Swaps in a minibinder against 7,8-dihydroneopterin aldolase

The target is 7,8-dihydroneopterin aldolase from Coccomyxa.

Target sequence: MQTVVPTHRRYATGVIVPGIPAGPDKIHLNGLVFHGYHGVLPEENKLGQKFVVDAQLFCDLQTPGLSDELVDTVDYAAVYKDIKLIMEGKPHKLLESVAEDIAGTVLQDYEKVLGIKIKIQKPQVAIEGVVKYLGVEVERYRHDHDDIP

Starting binder: LKELAKQGVAIMLLGTYESYAEVRAFLQEQIDEGDAYAERNGPESVEDDDKERYEVRKAAVAVVDELEAAQ

The predicted pose of the binder on its target:
């Protein structure tokens, strides 16, 4: 049983600012497909495979929605290019490491991004015949590194 | 080499590669880019890891041809 105010602790890791809606506005970069070489198997590292990435950027969309100015929003075309460089770049052994690299890069380079949720899926031979994809999903907020013990 | 290529082609087909033709096209594009790079920069400019991937890709094209013919 979770006994400590679980809802507001998630809000505590994300910044709630007066005038910003309590639920996070999001930019979606969904269904991104890249040929990458991540994995521990030689065939993965040598021939590679398609990975699917879904990213959600948590940010204020009201300000750019009212202003209609590109400078007020997150340059998500640039974010896409950063994701592409990581996904198609140096092989990682673990998808967790790839996801951390993406999340860290985006939070570092795009100050308007308050948080990111990233899901990376790769094809996998079925474990007991039912799994088509395996993947990881991580969620990181601008202050995640402040809590490292 | 051929077993590695078979395993790799199988993994590609499990994912979003939807046909033998799509897998072959990707592999051939990568082979052609490698050939163009070597032509522009000289064959000694090609790193060992790239040479290994190139050879595996060529073996994988042959595997794709065998699998398609067997269907």

All structures and binding changes here are a model's predictions, not experimental observations.

1. Q: The starting binder is our template, and it cannot be placed reliably on the target, so its contacts are unknown. What does T16V + E33N do in its first and second helices? A: Predicted binding is reduced. The position stays uncertain, leaving no contacts to explain why.

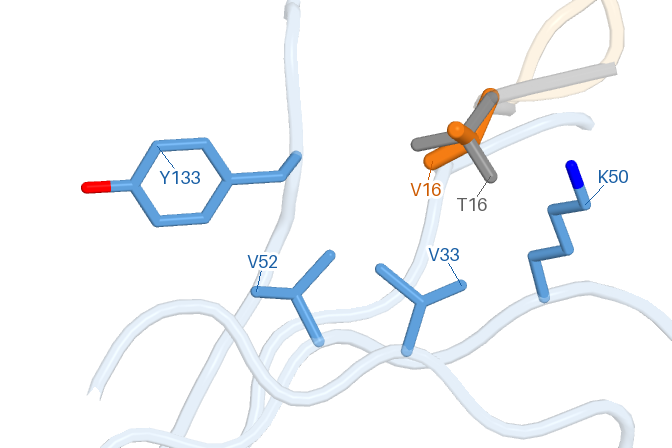
T16V near target Val33, Lys50, Val52 and Tyr133, with old side chains gray, new ones orange and target residues blue in all close-ups. These views use one predicted model apiece and draw its polar contacts as dashes; the discussion ignores those that don't recur across predictions.

2. Q: How about G8A + V56L, which enlarges residues in the first and third helices? A: It scores below the template. The added nonpolar bulk brings no defined interface.

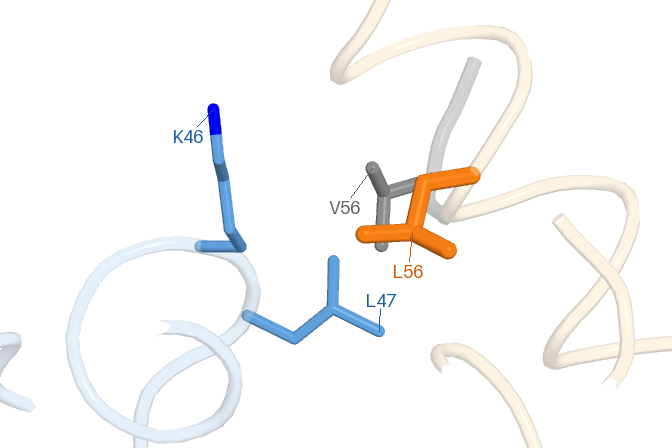
V56L beside target Lys46 and Leu47.

3. Q: What follows from L4F + M12S, adding a ring and shortening a greasy side chain in the first helix? A: Predicted affinity is lower, and the binder remains unplaced.

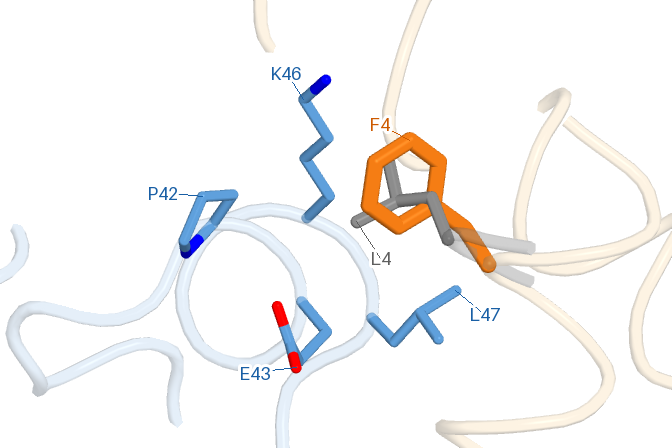
L4F with target Pro42, Glu43, Lys46 and Leu47.

4. Q: Y17V + E22K + Q30G trims a loop residue, then reverses a charge and removes a side chain in the second helix. How does it fare? A: It is inferior by the score, with no dependable pose. Glycine may weaken the helix, but these swaps cannot be judged separately.

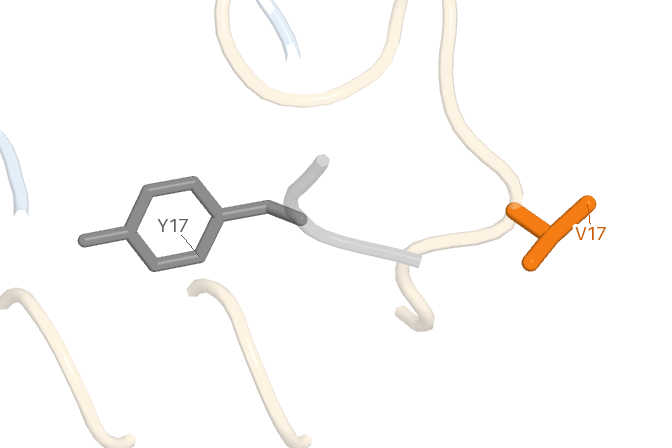
Y17V, with the old binder overlaid on the new pose and no target residue near enough to draw.

5. Q: What of G8S + G15K + E22D + F26L, spread over the first two helices? A: The set is predicted to be damaging. Again there are no trustworthy contacts to interpret.

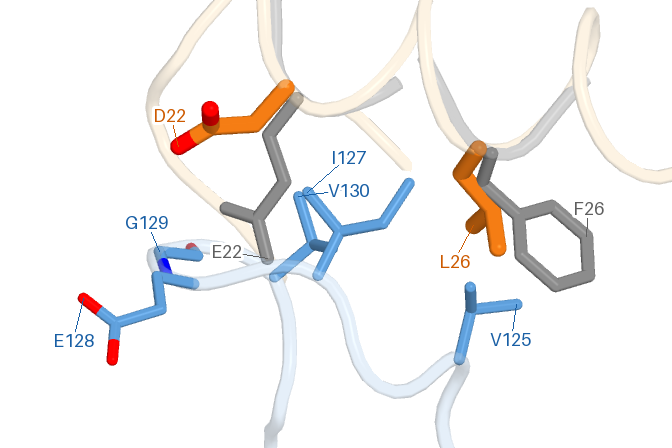
F26L and E22D near target Val125, Ile127, Glu128 and Val130, with the old binder overlaid on the new pose.

6. Q: Where does Q7W + G8P + V56I, in the first and third helices, take us? A: Predicted binding is reduced, and no pose settles. Proline lacks the backbone hydrogen a helix needs, which may contribute.

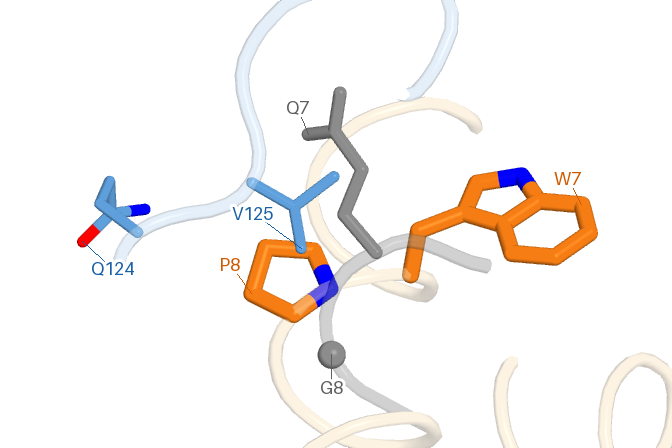
G8P and Q7W near target Gln124 and Val125, with the old binder overlaid on the new pose.

7. Q: K2R + T16S + R57Q makes conservative changes in the first helix and removes a charge from the third. What happens? A: Predicted affinity is higher, and this becomes the template. A pose emerges, with Ser16 against the target's Lys50 and Pro123, Gln57 grazing its Tyr37 and Leu47, and Arg2 making no lasting contact. Shedding Arg57 might ease the approach to a lysine-rich surface, though no swap is isolated.

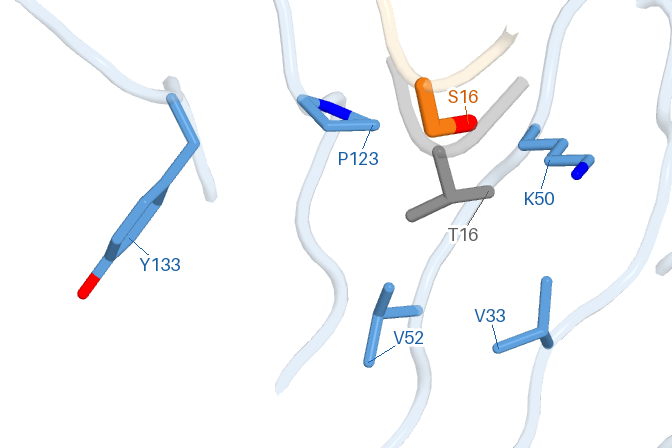
T16S among target Val33, Lys50, Val52, Pro123 and Tyr133.

8. Q: Ser16 now rests on the target's Lys50 and Pro123, while Gly34 has no regular partner. What does S16V + G34A give? A: It scores below the template, and the pose becomes uncertain. Branched valine may not fit where serine sits in this arrangement, but Ala34 could also be responsible.

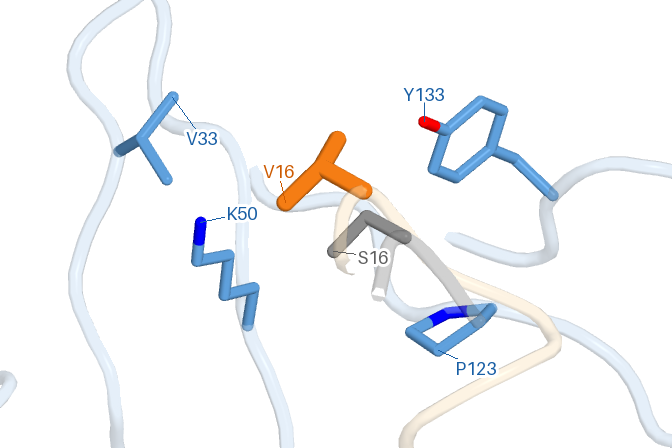
S16V with target Val33, Lys50, Pro123 and Tyr133.

9. Q: Leu4 lies against the target's Pro42 and Glu43, Val56 against its Lys46 and Leu47, and Ala60 against Leu47 too. What about L4M + V56Q + A60Y? A: Predicted affinity is much lower, and the placement is lost. A polar glutamine and a bulky tyrosine plausibly disturb the snug nonpolar packing around target Leu47.

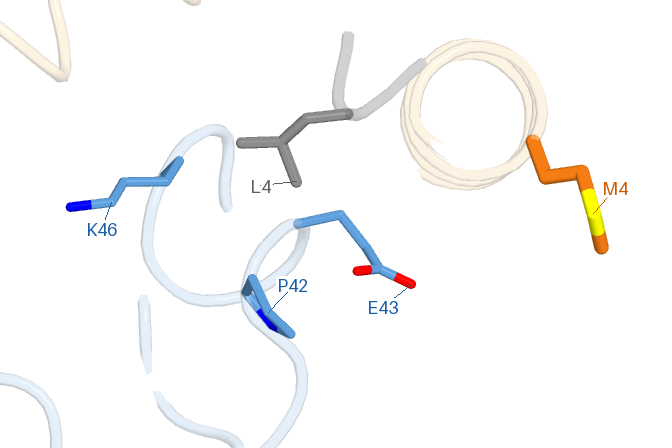
L4M near target Pro42, Glu43 and Lys46, with the variant overlaid on the earlier pose.

10. Q: Gly8 just brushes the target's Glu43 and Leu47, and Ser16 meets its Lys50 and Pro123. Tyr17 touches target His35 and Lys50, hydrogen-bonding to the former, and Glu52 forms a salt bridge with target Lys46. What comes of G8M + S16V + Y17F + E52P? A: Predicted binding is greatly improved, giving a new template with a shifted pose. Met8 covers target Tyr37 and Leu47, while Val16 sits on Val33, Phe34, His35 and Lys50. Phe17 and Pro52 still touch His35 and Lys46, respectively, without the polar bonds. The binder's Leu4, Gln7 and Ile11 gather on Leu47 as the first helix leaves Pro42 and Glu43. Burying more nonpolar surface probably outweighs the lost bonds. Val16 also appeared in designs 1 and 8, so its value seems to depend on the accompanying swaps.

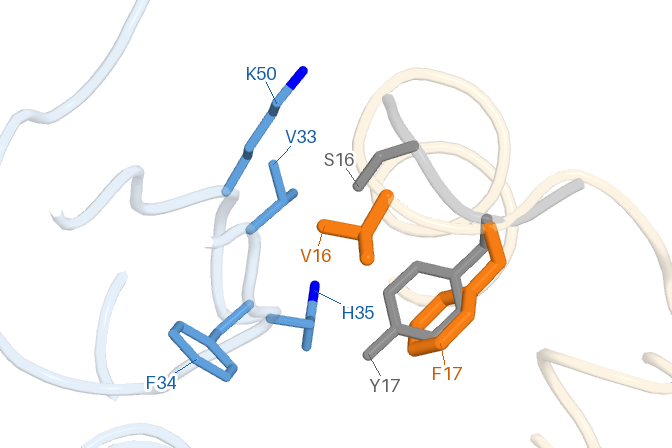
S16V and Y17F with target Val33, Phe34, His35 and Lys50, the old binder overlaid on the new pose.

11. Q: With Met8 on the target's Tyr37 and Leu47, and Pro52 on its Lys46, what does M8A + P52E do? A: It is far inferior by the score and has no reliable pose. Alanine cannot reach as far as methionine, so an emptied nonpolar contact is the likelier cause, although both swaps come together.

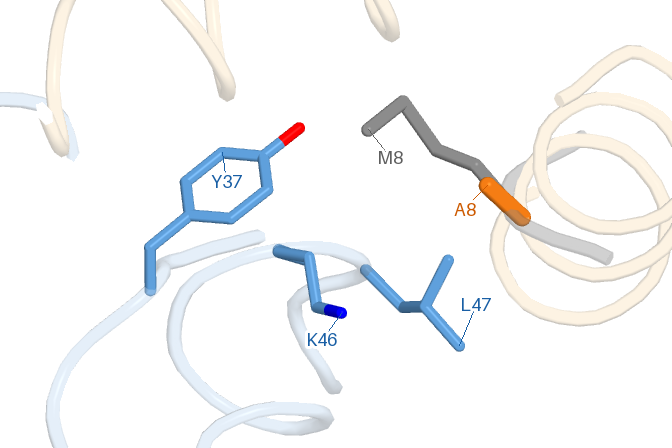
M8A near target Tyr37, Lys46 and Leu47, with the variant overlaid on the earlier pose.

12. Q: Leu4 touches the target's Leu47, and Val16 spans its Val33 to His35 and Lys50. How does L4E + V16A compare? A: The pair is predicted to be tolerated, scoring about level, and the template stays. Glu4 forms a salt bridge with target Lys46, which the binder's Val56 now touches too. Ala16 retains only Phe34 and His35, and the binder's Asp50 loses its bridge to target Lys90. Gains and losses may cancel.

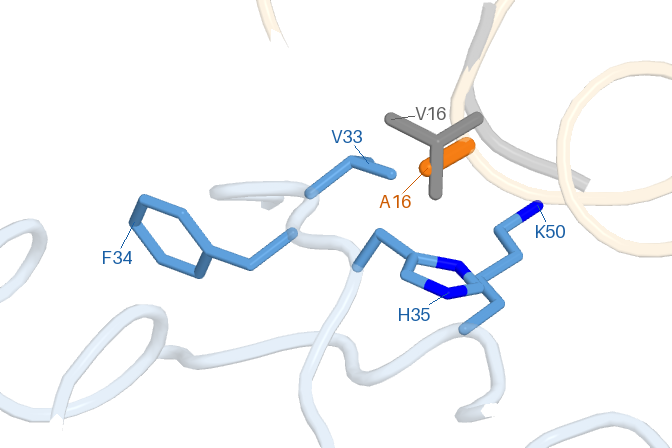
V16A against target Val33, Phe34, His35 and Lys50.

13. Q: On the target, Met8 contacts Tyr37 and Leu47, Ile11 contacts Leu47, Phe17 contacts His35, and Arg53 contacts Tyr37 and Pro91. What is the effect of M8V + I11Q + F17H + R53N? A: Predicted binding is sharply reduced, and the binder can no longer be placed. Each replacement is shorter or more polar, so together they probably strip the cover from this patch.

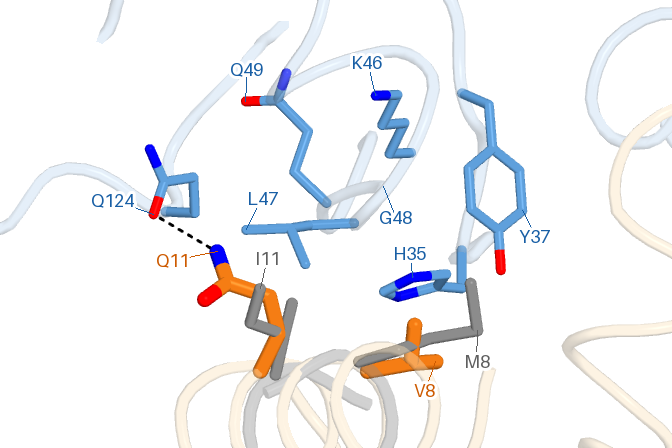
I11Q and M8V near target His35, Tyr37, Lys46 and Leu47.

14. Q: Phe17 leans on the target's His35, and Pro52 on its Lys46. What if F17Y + P52E restores both original residues? A: This scores above the template and replaces it. Glu52 regains its salt bridge with Lys46, while Tyr17 only skims target His35 and Glu88. The binder's Ile11 reaches His35, and its Glu47 loses a bridge to target Lys90. The restored charge pair and a proline-free helix may explain the gain. The result also points toward Met8 in both designs 10 and 11.

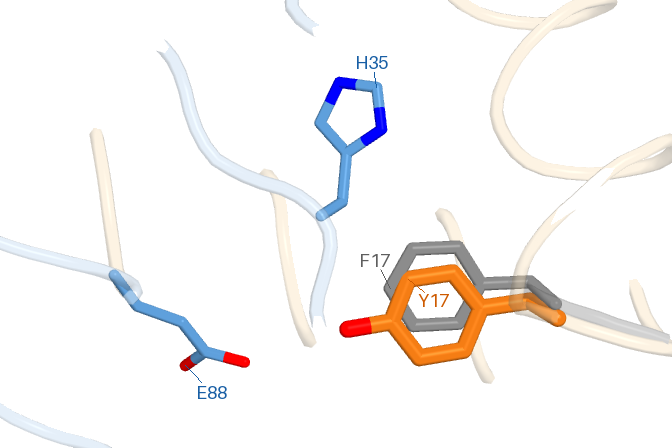
F17Y beside target His35 and Glu88.

15. Q: Phe26 lies across the target's His35, Tyr37 and Glu88, whereas Glu33 has no consistent contact. What does F26A + E33N bring? A: The pair is predicted to be advantageous and becomes the template. Ala26 makes no steady contact, but Asn33 meets target Leu85. The binder's Gln30 trades a hydrogen bond to the backbone of target Glu88 for bonds to the His35 backbone and to Tyr37, against which it also nestles. Removing the ring may make room for Gln30, and a neutral residue may suit Leu85 better. Neither swap is tested alone.

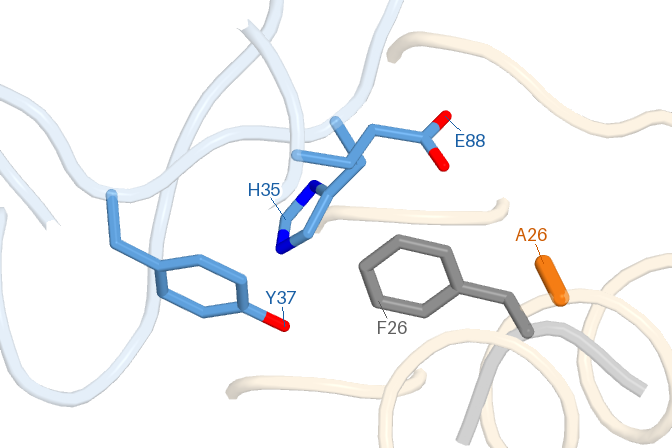
F26A with target His35, Tyr37 and Glu88.

16. Q: Gln7 touches the target's Leu47, Glu47 grazes its Lys90, Glu52 pairs with its Lys46, and Arg53 lies on its Tyr37 and Pro91. How does Q7N + E47D + E52Q + R53I fare? A: Predicted affinity is lower. Asn7 and Asp47 keep similar contacts, and Ile53 even adds target Asn45. However, neutral Gln52 touches Lys46 without a salt bridge, and the binder's Gln30 no longer packs against Tyr37. Those losses may outweigh the added contact.

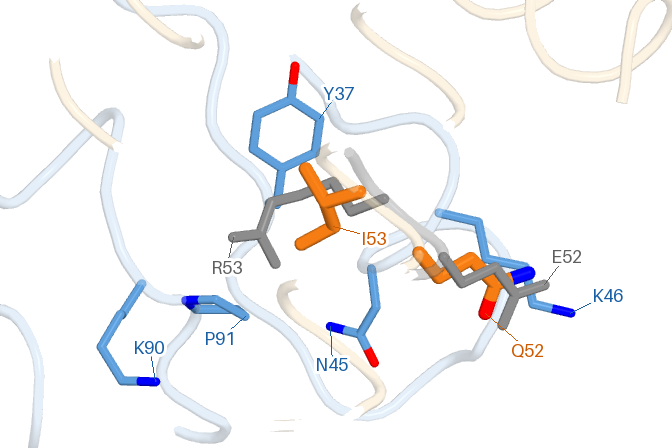
R53I and E52Q with target Tyr37, Asn45, Lys46, Lys90 and Pro91.

17. Q: Met8 and Arg53 share the target's Tyr37, with Met8 also on its Leu47 and Arg53 on its Pro91. What does M8R + R53N do? A: It scores far below the template, with no settled pose. Arginine probably puts a charge where nonpolar packing is needed, and asparagine may be too short to replace Arg53.

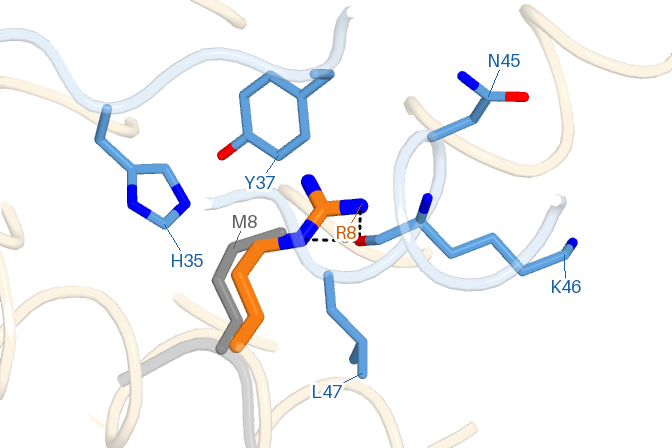
M8R near target His35, Tyr37, Asn45, Lys46 and Leu47.

Design 15 is the best overall, with a confidently modelled interface and predicted binding far above the start. It carries K2R + G8M + T16V + F26A + E33N + R57Q.

Final binder: LRELAKQMVAIMLLGVYESYAEVRAALQEQIDNGDAYAERNGPESVEDDDKERYEVQKAAVAVVDELEAAQ

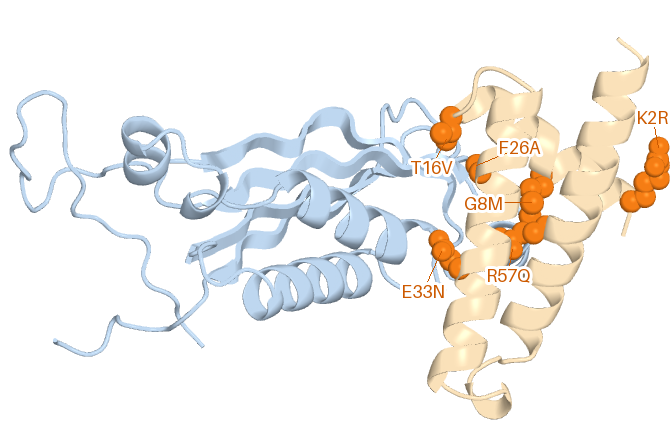
The final complex, with the target pale blue, the binder pale orange and side chains that differ from the start as orange spheres.

The predictions favor a nonpolar first helix covering the target's His35, Tyr37 and Leu47. The binder's Met8 appears central, supported by Leu4, Gln7, Ile11 and Met12. Val16 rests on the target strand from Val33 to His35, and the Gly15 backbone hydrogen-bonds to target Lys50. Positions 4 and 16 allow some variation, at least when changed together.

Around that core, the predictions favor polar partners. The binder's Gln30 and Gln57 hydrogen-bond to target Tyr37, with a small residue at 26 apparently leaving room, and neutral Asn33 meets target Leu85. Arg53 lies along target Tyr37 and Pro91. Acidic Glu52, Asp50 and Glu29 pair with the target's Lys46, Lys90 and Lys84, respectively, although Glu29 also sits near the like charge of target Glu88.

The predictions disfavor designs that shorten or charge Met8, make Ile11 polar, put asparagine at 53 or swap Glu52 for glutamine. Each of these comes with other swaps, so the individual blame remains an inference.